# Predicted effects of binder mutations at the terminal face of an Actinomycetes carboxylesterase

Target, pimeloyl-ACP methyl ester carboxylesterase: MAGSNGCSTAALLASTAPDRVERLLLAWPATAGDPTMDALARRGLTDRGAPPRSVDALLSGATLRGLSDAEIARLSMPVGVLPALPANPVHQRRTVEALRDLLPHAIELPGCPEPPRRDFAPHLEIFVEAVAAFAA

Starting binder, a 93-residue minibinder: SITGTMTKDGFVMDFDISDPELLKKLLRSIFTLILEAYDEVLESLSDGSTEAVVTKTGKVDGEDIEVVFSASSKKDEDGNIDIDYTIPVTVRN

Predicted complex (target, then binder):
Amino acid sequence: MAGSNGCSTAALLASTAPDRVERLLLAWPATAGDPTMDALARRGLTDRGAPPRSVDALLSGATLRGLSDAEIARLSMPVGVLPALPANPVHQRRTVEALRDLLPHAIELPGCPEPPRRDFAPHLEIFVEAVAAFAA
Amino acid sequence: SITGTMTKDGFVMDFDISDPELLKKLLRSIFTLILEAYDEVLESLSDGSTEAVVTKTGKVDGEDIEVVFSASSKKDEDGNIDIDYTIPVTVRN
């Protein structure tokens, strides 16, 4: 299970080493290909001392960061996508829709706010049920 | 086992548990402990602290759970309050 920008890391692992990933759950995927969000992410990485070439590679991608839509579309393992509810500038609905278009076999799980947000608490049981069912 | 570290930027958690009923119980406990720890962190930061560390533990069917919620508050370049956090989660018996 991966959340936010961790979705890009996990999808890259699944693309490069598919035998190591039995199932891929992408929760609240962080939106790539938005100039405002990408500029904020670039600033954060640069301030933490990331080399410019590494930043360019990490911010590449139209749907997820650091991999192409073609690389996403080649994922063959079971994929689940759990949207942010409500959607927000970091976790846009268009990223979830793009993932579903690229991955016809992917299932959409019930959306919720990203923890530790307090408005996550009412969703806890639905979230736990859905994640456990997908991971089993 | 379940392992991972949550930050405000994202996380990857690896689930190595095939029993769906045990996995549900563990996930429920983990996220309950995260939410409880967050409430305590926010209370500490509201009292004027710039850093807070809250450790929560639990036990589910002989599995030991540890959640360590580390947070700091700082002003950004524009003077806005920004909270960074790191939440290592460990489940083992």
């Amino acid at each position: 299970m991966a959340g936010s920008n961790g979705c890009s890391t996990a999808a890259l692992l699944a693309s490069t080493a598919p035998d190591r990933v039995e199932r891929l759950l992408l929760a609240w995927p962080a939106t790539a290909g938005d100039p405002t969000m990408d500029a904020l992410a670039r600033r954060g990485l640069t301030d933490r001392g990331a080399p410019p070439r590494s930043v360019d590679a990490l911010l590449s991608g139209a749907t997820l960061r650091g991999l192409s839509d073609a690389e996403i579309a080649r994922l063959s393992m079971p994929v689940g996508v759990l949207p942010a509810l409500p959607a927000n500038p970091v976790h846009q609905r268009r990223t979830v829709e793009a993932l579903r278009d690229l991955l016809p076999h992917a299932i959409e799980l019930p959306g919720c706010p990203e923890p530790p947000r307090r408005d996550f608490a009412p969703h806890l049981e639905i979230f736990v049920e859905a994640v456990a069912a997908f991971a089993a | 086992s379940i392992t991972g570290t949550m930050t405000k930027d994202g996380f990857v958690m690896d689930f190595d548990i095939s029993d769906p009923e045990l996995l549900k119980k563990l996930l429920r406990s983990i996220f309950t402990l995260i939410l409880e720890a967050y409430d305590e962190v926010l209370e500490s930061l509201s009292d004027g602290s710039t850093e807070a560390v809250v450790t929560k533990t639990g036990k589910v069917d002989g599995e030991d759970i540890e959640v360590v919620f580390s947070a700091s508050s700082k002003k950004d370049e524009d003077g806005n309050i920004d909270i960074d956090y790191t939440i290592p989660v460990t489940v083992r018996n």

The complexes described here are computational models, and every binding outcome is a prediction from them, not a measurement.

The target site combines the first residues of the chain (Met1 to Ala10), Trp28, Arg48, and a C-terminal stretch from Pro115 to Ala136 that is largely helical. It offers hydrophobic surface from Met1, Phe120, Val128 and Val131, small alanines near the C-terminus, and charges at Arg118, Glu125 and Glu129.

The binder meets this site with two main elements. Strand 2 runs beside the target's N-terminus: Phe11 and Met13 form backbone hydrogen bonds with Gly3 and Met1, and nearby Asp9 pairs with Arg48. Helix 1 lies along the C-terminal stretch, with Leu27, Phe31 and Leu35 in hydrophobic contact and Lys24, Arg28 and Asp39 in salt bridges with Glu129, Glu125 and Arg118.

## 1. F15N, L27Y and Y38M

In the starting design, Phe15 on strand 2 touches target Met1 and Val131. On helix 1, Leu27 covers Val128 and Val131, and Tyr38 rests on Pro116.

Predicted binding is essentially unchanged, and the mutations are not carried forward. Asn15 loses its target contacts, while Tyr27 keeps both valines and adds Met1, and Met38 extends to Arg117 and Arg118. The contacts lost at position 15 may be offset by those gained on the helix, though the three effects cannot be separated.

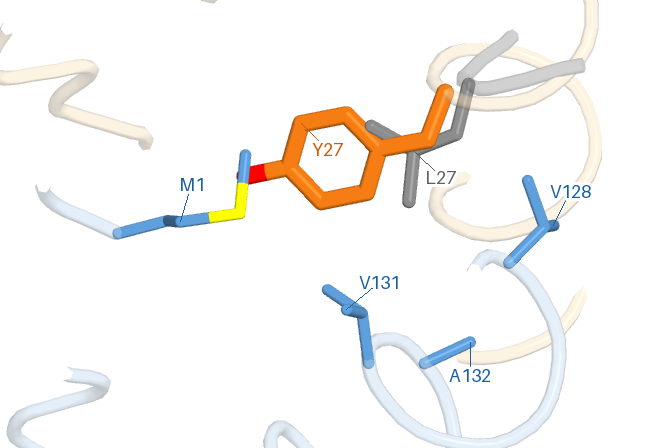
Close-up of L27Y, with the old side chain in gray, the new one in orange and target residues Met1, Val128, Val131 and Ala132 in blue. Dashes in these pictures mark polar contacts in a single prediction; the discussion ignores those that don't recur across predictions.

## 2. V12L and L45F

Val12, on strand 2, sits against target Gly6 and Thr9. Leu45, near the far end of helix 1, has no steady contact with the target.

The pair is predicted to be neutral, so the starting design remains the working design. Leu12 keeps Gly6 and Thr9 and also reaches Ala2 and Ala10, consistent with its longer side chain. Phe45 still makes no steady target contact. The wider contact at position 12 brings no predicted gain in this combination.

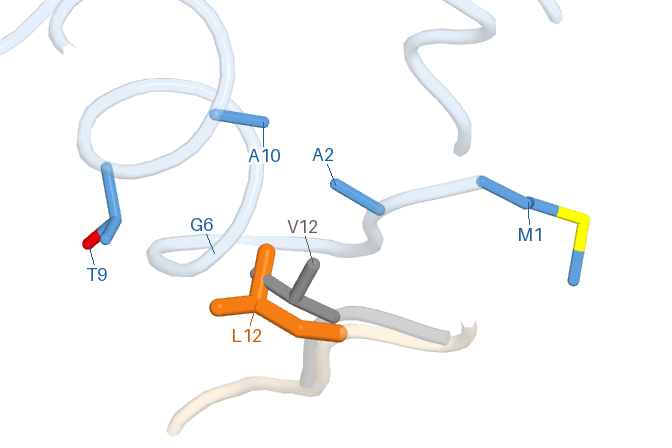
Close-up of V12L beside target residues Met1, Ala2, Gly6, Thr9 and Ala10.

## 3. F15L, K24V and Y38S

Here Phe15 again starts from contacts with target Met1 and Val131, and Tyr38 from Pro116. Lys24 on helix 1 lies along Val128, Glu129 and Ala132 and forms a salt bridge with Glu129.

No meaningful change in binding is predicted, and the working design stands. Leu15 retains only Met1, Val24 keeps Val128 and Ala132 but cannot pair with Glu129, and Ser38 has only marginal contact with Pro116. The model therefore appears to tolerate these losses together, perhaps because the surrounding hydrophobic contacts persist.

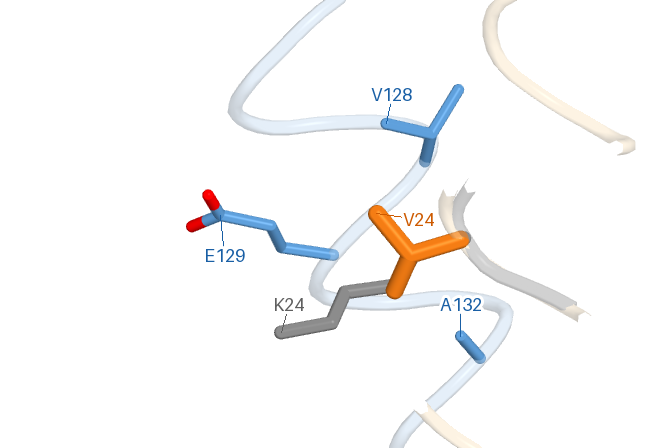
Close-up of K24V beside target residues Val128, Glu129 and Ala132.

## 4. E77M

Glu77 lies in a binder loop and has no steady contact with the target. This variant replaces its negative charge with a hydrophobic side chain.

The mutation is predicted to be neutral and is not kept. Met77 makes no steady target contact either, which plausibly explains why the exchange matters so little.

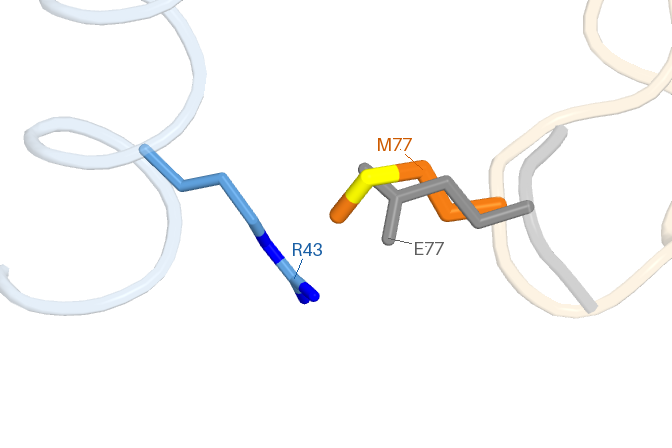
Close-up of E77M, with target residue Arg43 drawn.

## 5. L35M

Leu35 on helix 1 touches target Pro116, Phe120 and Ala121. The single mutation exchanges one hydrophobic side chain for another that is more flexible.

Predicted binding is unchanged, leaving the working design as it was. Met35 holds Pro116 and Phe120 and trades Ala121 for Arg118. The likely reason is that hydrophobic character, and most of the contact, is preserved.

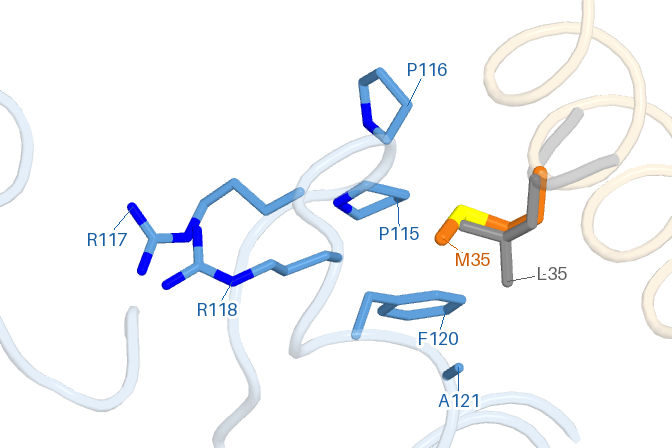
Close-up of L35M beside target residues Pro115, Pro116, Arg117, Arg118, Phe120 and Ala121.

## 6. V12Q and D39W

Val12 contacts target Gly6 and Thr9 from strand 2. At the other end of the interface, Asp39 on helix 1 forms a salt bridge with Arg118.

Binding is predicted to be reduced, and neither mutation is retained. Gln12 has only slight contact with Met1, Ala2, Thr9 and Ala10. Trp39 lies against Arg118 but has no charge to pair with it. Loss of the salt bridge may contribute, as may the weaker contact at position 12; the variant does not show which matters more.

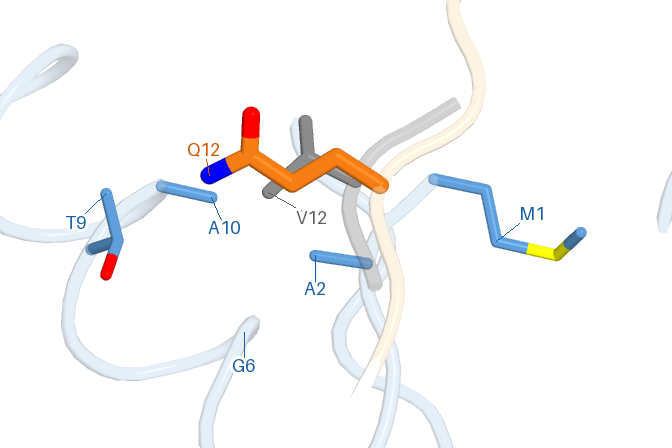
Close-up of V12Q beside target residues Met1, Ala2, Gly6, Thr9 and Ala10.

## 7. F11W, K24I and L27I

Phe11 on strand 2 touches target Met1, Ala2, Gly3 and Trp28, besides its backbone pairing with Gly3. Lys24 contacts Val128, Glu129 and Ala132, with a salt bridge to Glu129, and Leu27 covers Val128 and Val131.

The combination is predicted to be strongly deleterious, and the working design does not change. Trp11 and Ile27 keep the contacts of the residues they replace, while Ile24 loses Glu129. Nearby, Phe15 loses Val131 and Pro20 loses Ala136. The larger Trp11 may fit less easily, but the contacts do not isolate a cause.

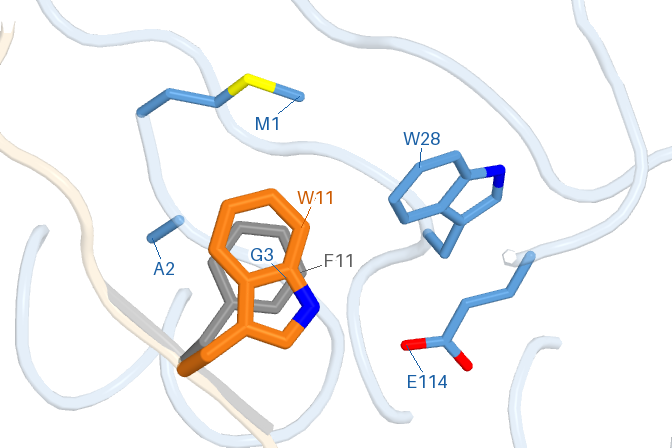
Close-up of F11W beside target residues Met1, Ala2, Gly3, Trp28 and Glu114.

## 8. F11Y and E77W

Phe11 is again the strand 2 residue against target Met1, Ala2, Gly3 and Trp28. Glu77, in its loop, has no steady target contact.

Predicted binding is reduced, so both positions revert. Tyr11 preserves the backbone pairing with Gly3 and touches Met1, Gly3 and Trp28, but no longer Ala2. Trp77 remains without steady target contact. One possible reason is the polar hydroxyl that tyrosine brings to a largely hydrophobic spot, although a contribution from Trp77 cannot be excluded.

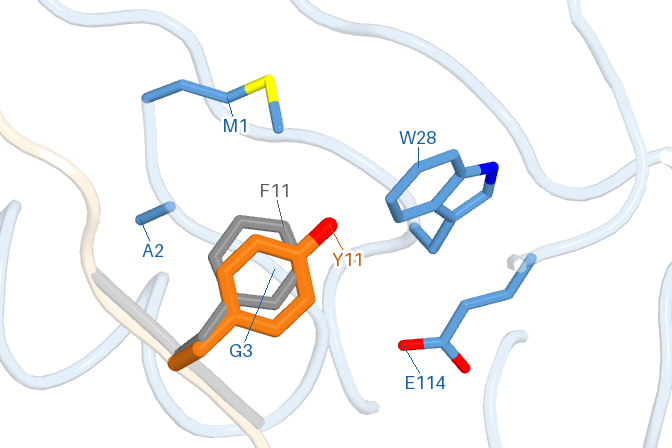
Close-up of F11Y beside target residues Met1, Ala2, Gly3, Trp28 and Glu114.

## 9. R28H, F31L and Y85T

Arg28 on helix 1 contacts target Glu125 and Val128 and forms a salt bridge with Glu125. One helical turn on, Phe31 touches Pro115, Phe120 and Phe127. Tyr85 on strand 5 rests on Pro116.

This variant is predicted to be strongly deleterious and is set aside. His28 makes a hydrogen bond to Glu125 and touches Leu124, Leu31 keeps all the earlier contacts of Phe31 and adds Leu124, and Thr85 loses the target. Since Leu31 remains well placed, the loss of aromatic character there is one candidate reason, alongside the changes at positions 28 and 85.

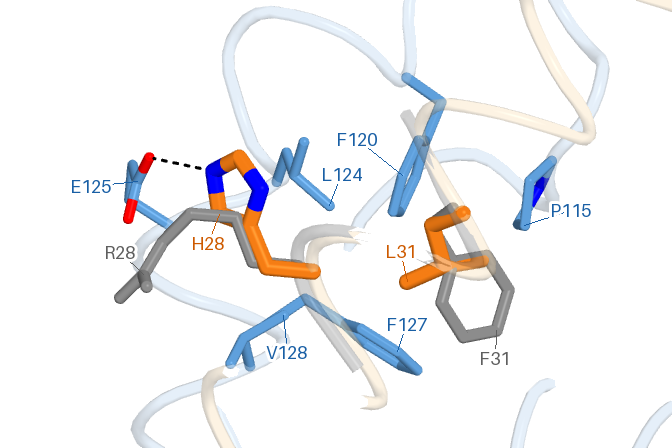
Close-up of F31L and R28H beside target residues Pro115, Phe120, Leu124, Glu125, Phe127 and Val128.

## 10. F31M and D39Y

Phe31 contacts target Pro115, Phe120 and Phe127, and Asp39 forms its salt bridge with Arg118. Both residues are on helix 1.

The two mutations together are predicted to be deleterious, and the working design is kept. Met31 retains the three contacts and adds Leu124, whereas Tyr39 has no steady target contact. Losing the charge pairing with Arg118 could account for the drop, but so could losing the aromatic ring at position 31.

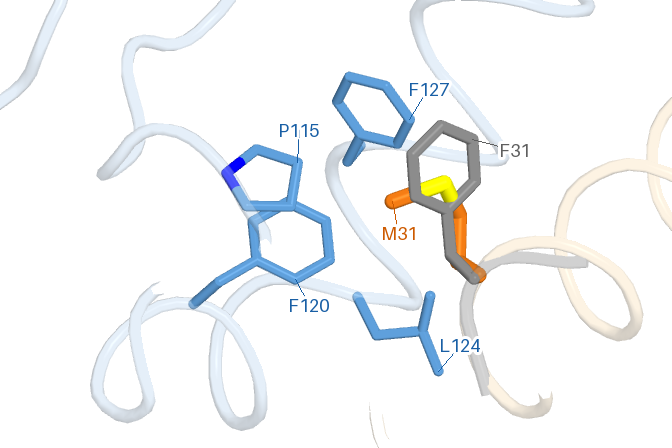
Close-up of F31M beside target residues Pro115, Phe120, Leu124 and Phe127.

## 11. F31A

This single mutation cuts Phe31, which touches target Pro115, Phe120 and Phe127, back to a methyl group.

Binding is predicted to be reduced, and Phe31 stays. Ala31 makes only slight contact with Phe120 and Leu124, and neighboring Arg28 and Leu35 lose their contacts with Val128 and Phe120 respectively. With no other mutation present, the likely reason is the lost hydrophobic bulk.

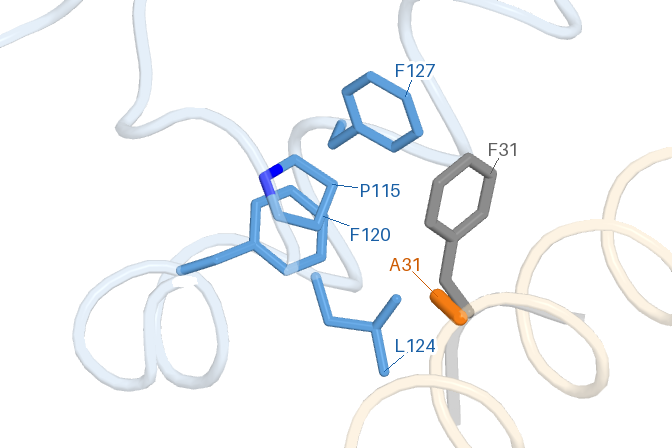
Close-up of F31A beside target residues Pro115, Phe120, Leu124 and Phe127.

## 12. I34A

Ile34 on helix 1 has only marginal contact with target Pro116. The variant shortens this side chain and changes nothing else.

The mutation is predicted to be deleterious and is not adopted. Ala34 has the same marginal contact with Pro116, so the interface contacts do not explain the result. Lost hydrophobic bulk may matter within the binder itself, but that is only a possibility.

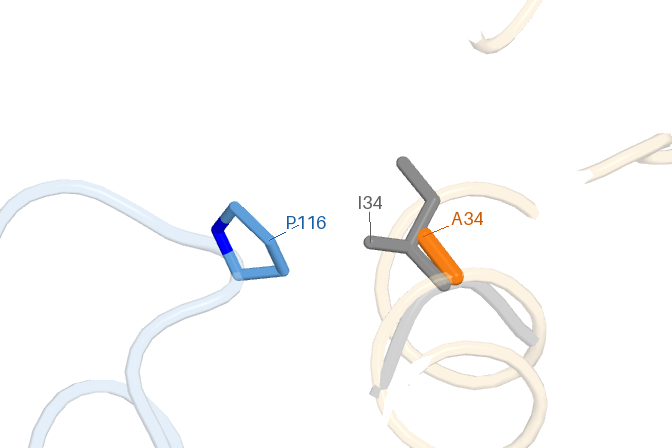
Close-up of I34A beside target residue Pro116.

## 13. M13R, L23I and L35Y

Met13 on strand 2 pairs with target Met1 through its backbone. On helix 1, Leu23 touches Ala132 and Leu35 contacts Pro116, Phe120 and Ala121.

Predicted binding is reduced, and the working design remains in place. Arg13 keeps the backbone pairing and Ile23 keeps Ala132. Tyr35 gains a side-chain hydrogen bond to the backbone of Pro116 and Arg117, yet elsewhere Asp9 loses its backbone hydrogen bond to Ser4 and Phe69 loses Pro116. Those losses may outweigh the gain; no single mutation can be blamed.

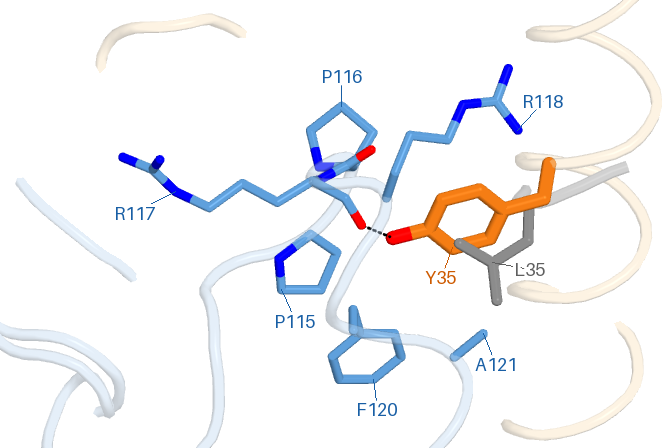
Close-up of L35Y beside target residues Pro115, Pro116, Arg117, Arg118, Phe120 and Ala121.

## 14. V12R, K24P and L35Q

Val12 starts against target Gly6 and Thr9, Lys24 against Val128, Glu129 and Ala132 with its salt bridge to Glu129, and Leu35 against Pro116, Phe120 and Ala121.

The outcome is predicted to be neutral, and none of the three is carried forward. Arg12 moves to Ala2 and Ala10, Pro24 keeps only Ala132, and Gln35 touches Phe120 while its side chain hydrogen-bonds to the backbone of Arg117. New contacts elsewhere, including Phe31 with Met1, may compensate for what is lost.

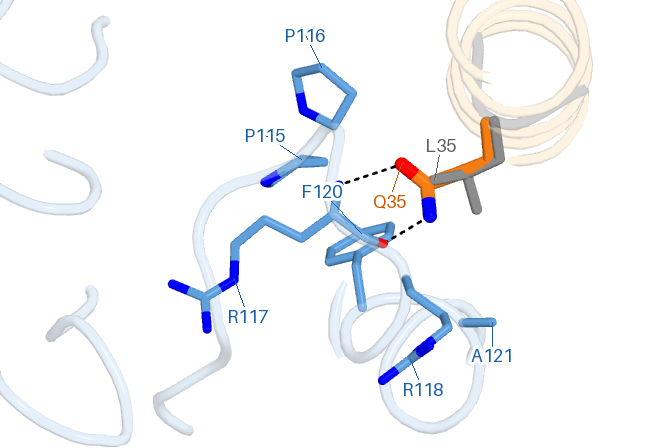
Close-up of L35Q beside target residues Pro115, Pro116, Arg117, Arg118, Phe120 and Ala121.

## 15. F11M

Phe11 contacts target Met1, Ala2, Gly3 and Trp28 and pairs with Gly3 through its backbone. Here it is replaced alone, by a flexible, non-aromatic hydrophobic residue.

Predicted binding is improved, and F11M enters the working design. Met11 keeps the backbone pairing and its contacts with Met1, Gly3 and Trp28, but gives up Ala2. Binder Met6 now touches Pro115 and Phe31 touches Met1, while Val12 loses Thr9. A plausible reason is that the flexible methionine adapts well to this hydrophobic spot.

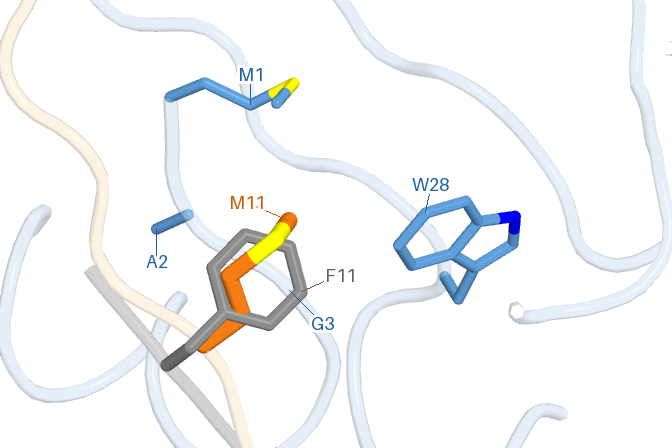
Close-up of F11M beside target residues Met1, Ala2, Gly3 and Trp28.

## 16. V12L and P20E

In the working design, which now carries Met11, Val12 touches only target Gly6. Pro20, at the start of helix 1, contacts Ala136.

The pair is predicted to be beneficial, and both mutations are carried forward. Leu12 contacts Gly6 and Thr9. Glu20 spans Ala132, Ala133 and Ala136, and neighboring Leu23 gains Ala135 and Ala136. Broader contact with the target's C-terminal end may explain the gain, but the share due to each mutation is unknown.

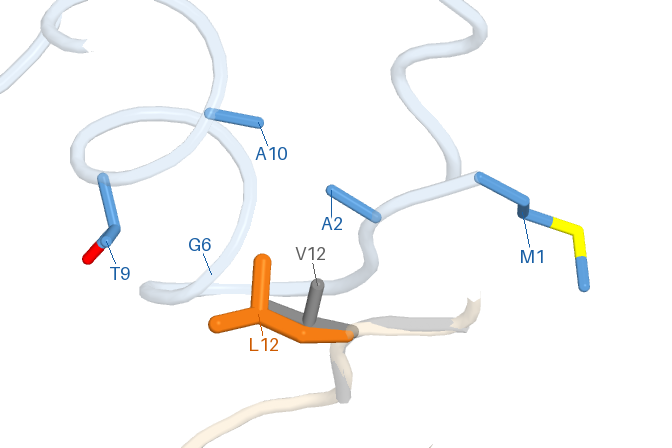
Close-up of V12L beside target residues Met1, Ala2, Gly6, Thr9 and Ala10.

## 17. I17V, L33F and L45F

Ile17, in the loop before helix 1, has only marginal contact with target Ala135 and Ala136. Leu33 and Leu45, both on helix 1, have no steady target contact.

Predicted binding is improved, and all three mutations join the working design. Val17 touches the same two alanines just as lightly, Phe33 and Phe45 remain away from the target, and Phe31 loses Met1. The contacts do not explain the improvement. An effect inside the binder is possible, but it is not shown.

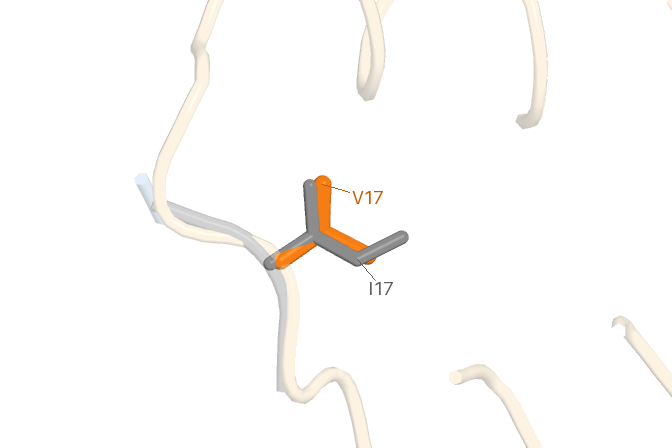
Close-up of I17V, where no target residue is close enough to be drawn.

## The final design

The last working design is the overall best, with predicted binding far better than that of the starting design. It carries F11M, V12L, I17V, P20E, L33F and L45F.

Final binder: SITGTMTKDGMLMDFDVSDEELLKKLLRSIFTFILEAYDEVLESFSDGSTEAVVTKTGKVDGEDIEVVFSASSKKDEDGNIDIDYTIPVTVRN

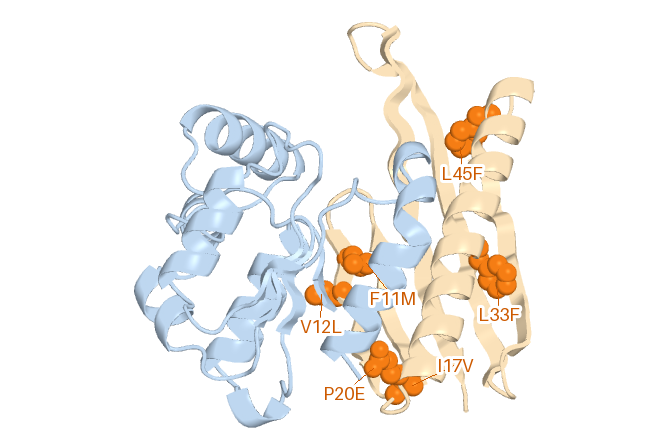
The whole final complex, with the target in pale blue, the binder in pale orange and the side chains that differ from the start as orange spheres.

## What this target wants from a binder

The predictions favor a strand beside the target's N-terminus and a helix along its C-terminal stretch. On the strand, position 11 is best served by methionine: it is the one substitution there that is tested alone and improves the prediction, whereas tryptophan and tyrosine appear only in weaker combinations. Position 12 suits leucine in the final context, but the evidence is mixed, since leucine is neutral in an earlier pair and arginine is tolerated in a triple variant.

On the helix, position 31 calls for a large aromatic residue. Alanine alone lowers predicted binding, and leucine and methionine fall in weaker combinations despite keeping their contacts. An acidic residue at position 39 is a sensible match for target Arg118, as both variants lacking it are predicted to be worse, though each also changes another position. Keeping Arg28 opposite Glu125 is similarly prudent but not isolated. Glutamate at position 20 accompanies broader contact with the terminal alanines, in a pair with V12L.

Other positions look more forgiving. Leu35 can become methionine without predicted loss, and changes at positions 15, 24 and 38 occur in neutral combinations. Position 34 deserves caution, because trimming it is predicted to hurt even though its target contact is slight. The predictions thus advise against shortening Phe31 or Ile34, and against judging a mutation by its contact with the target alone.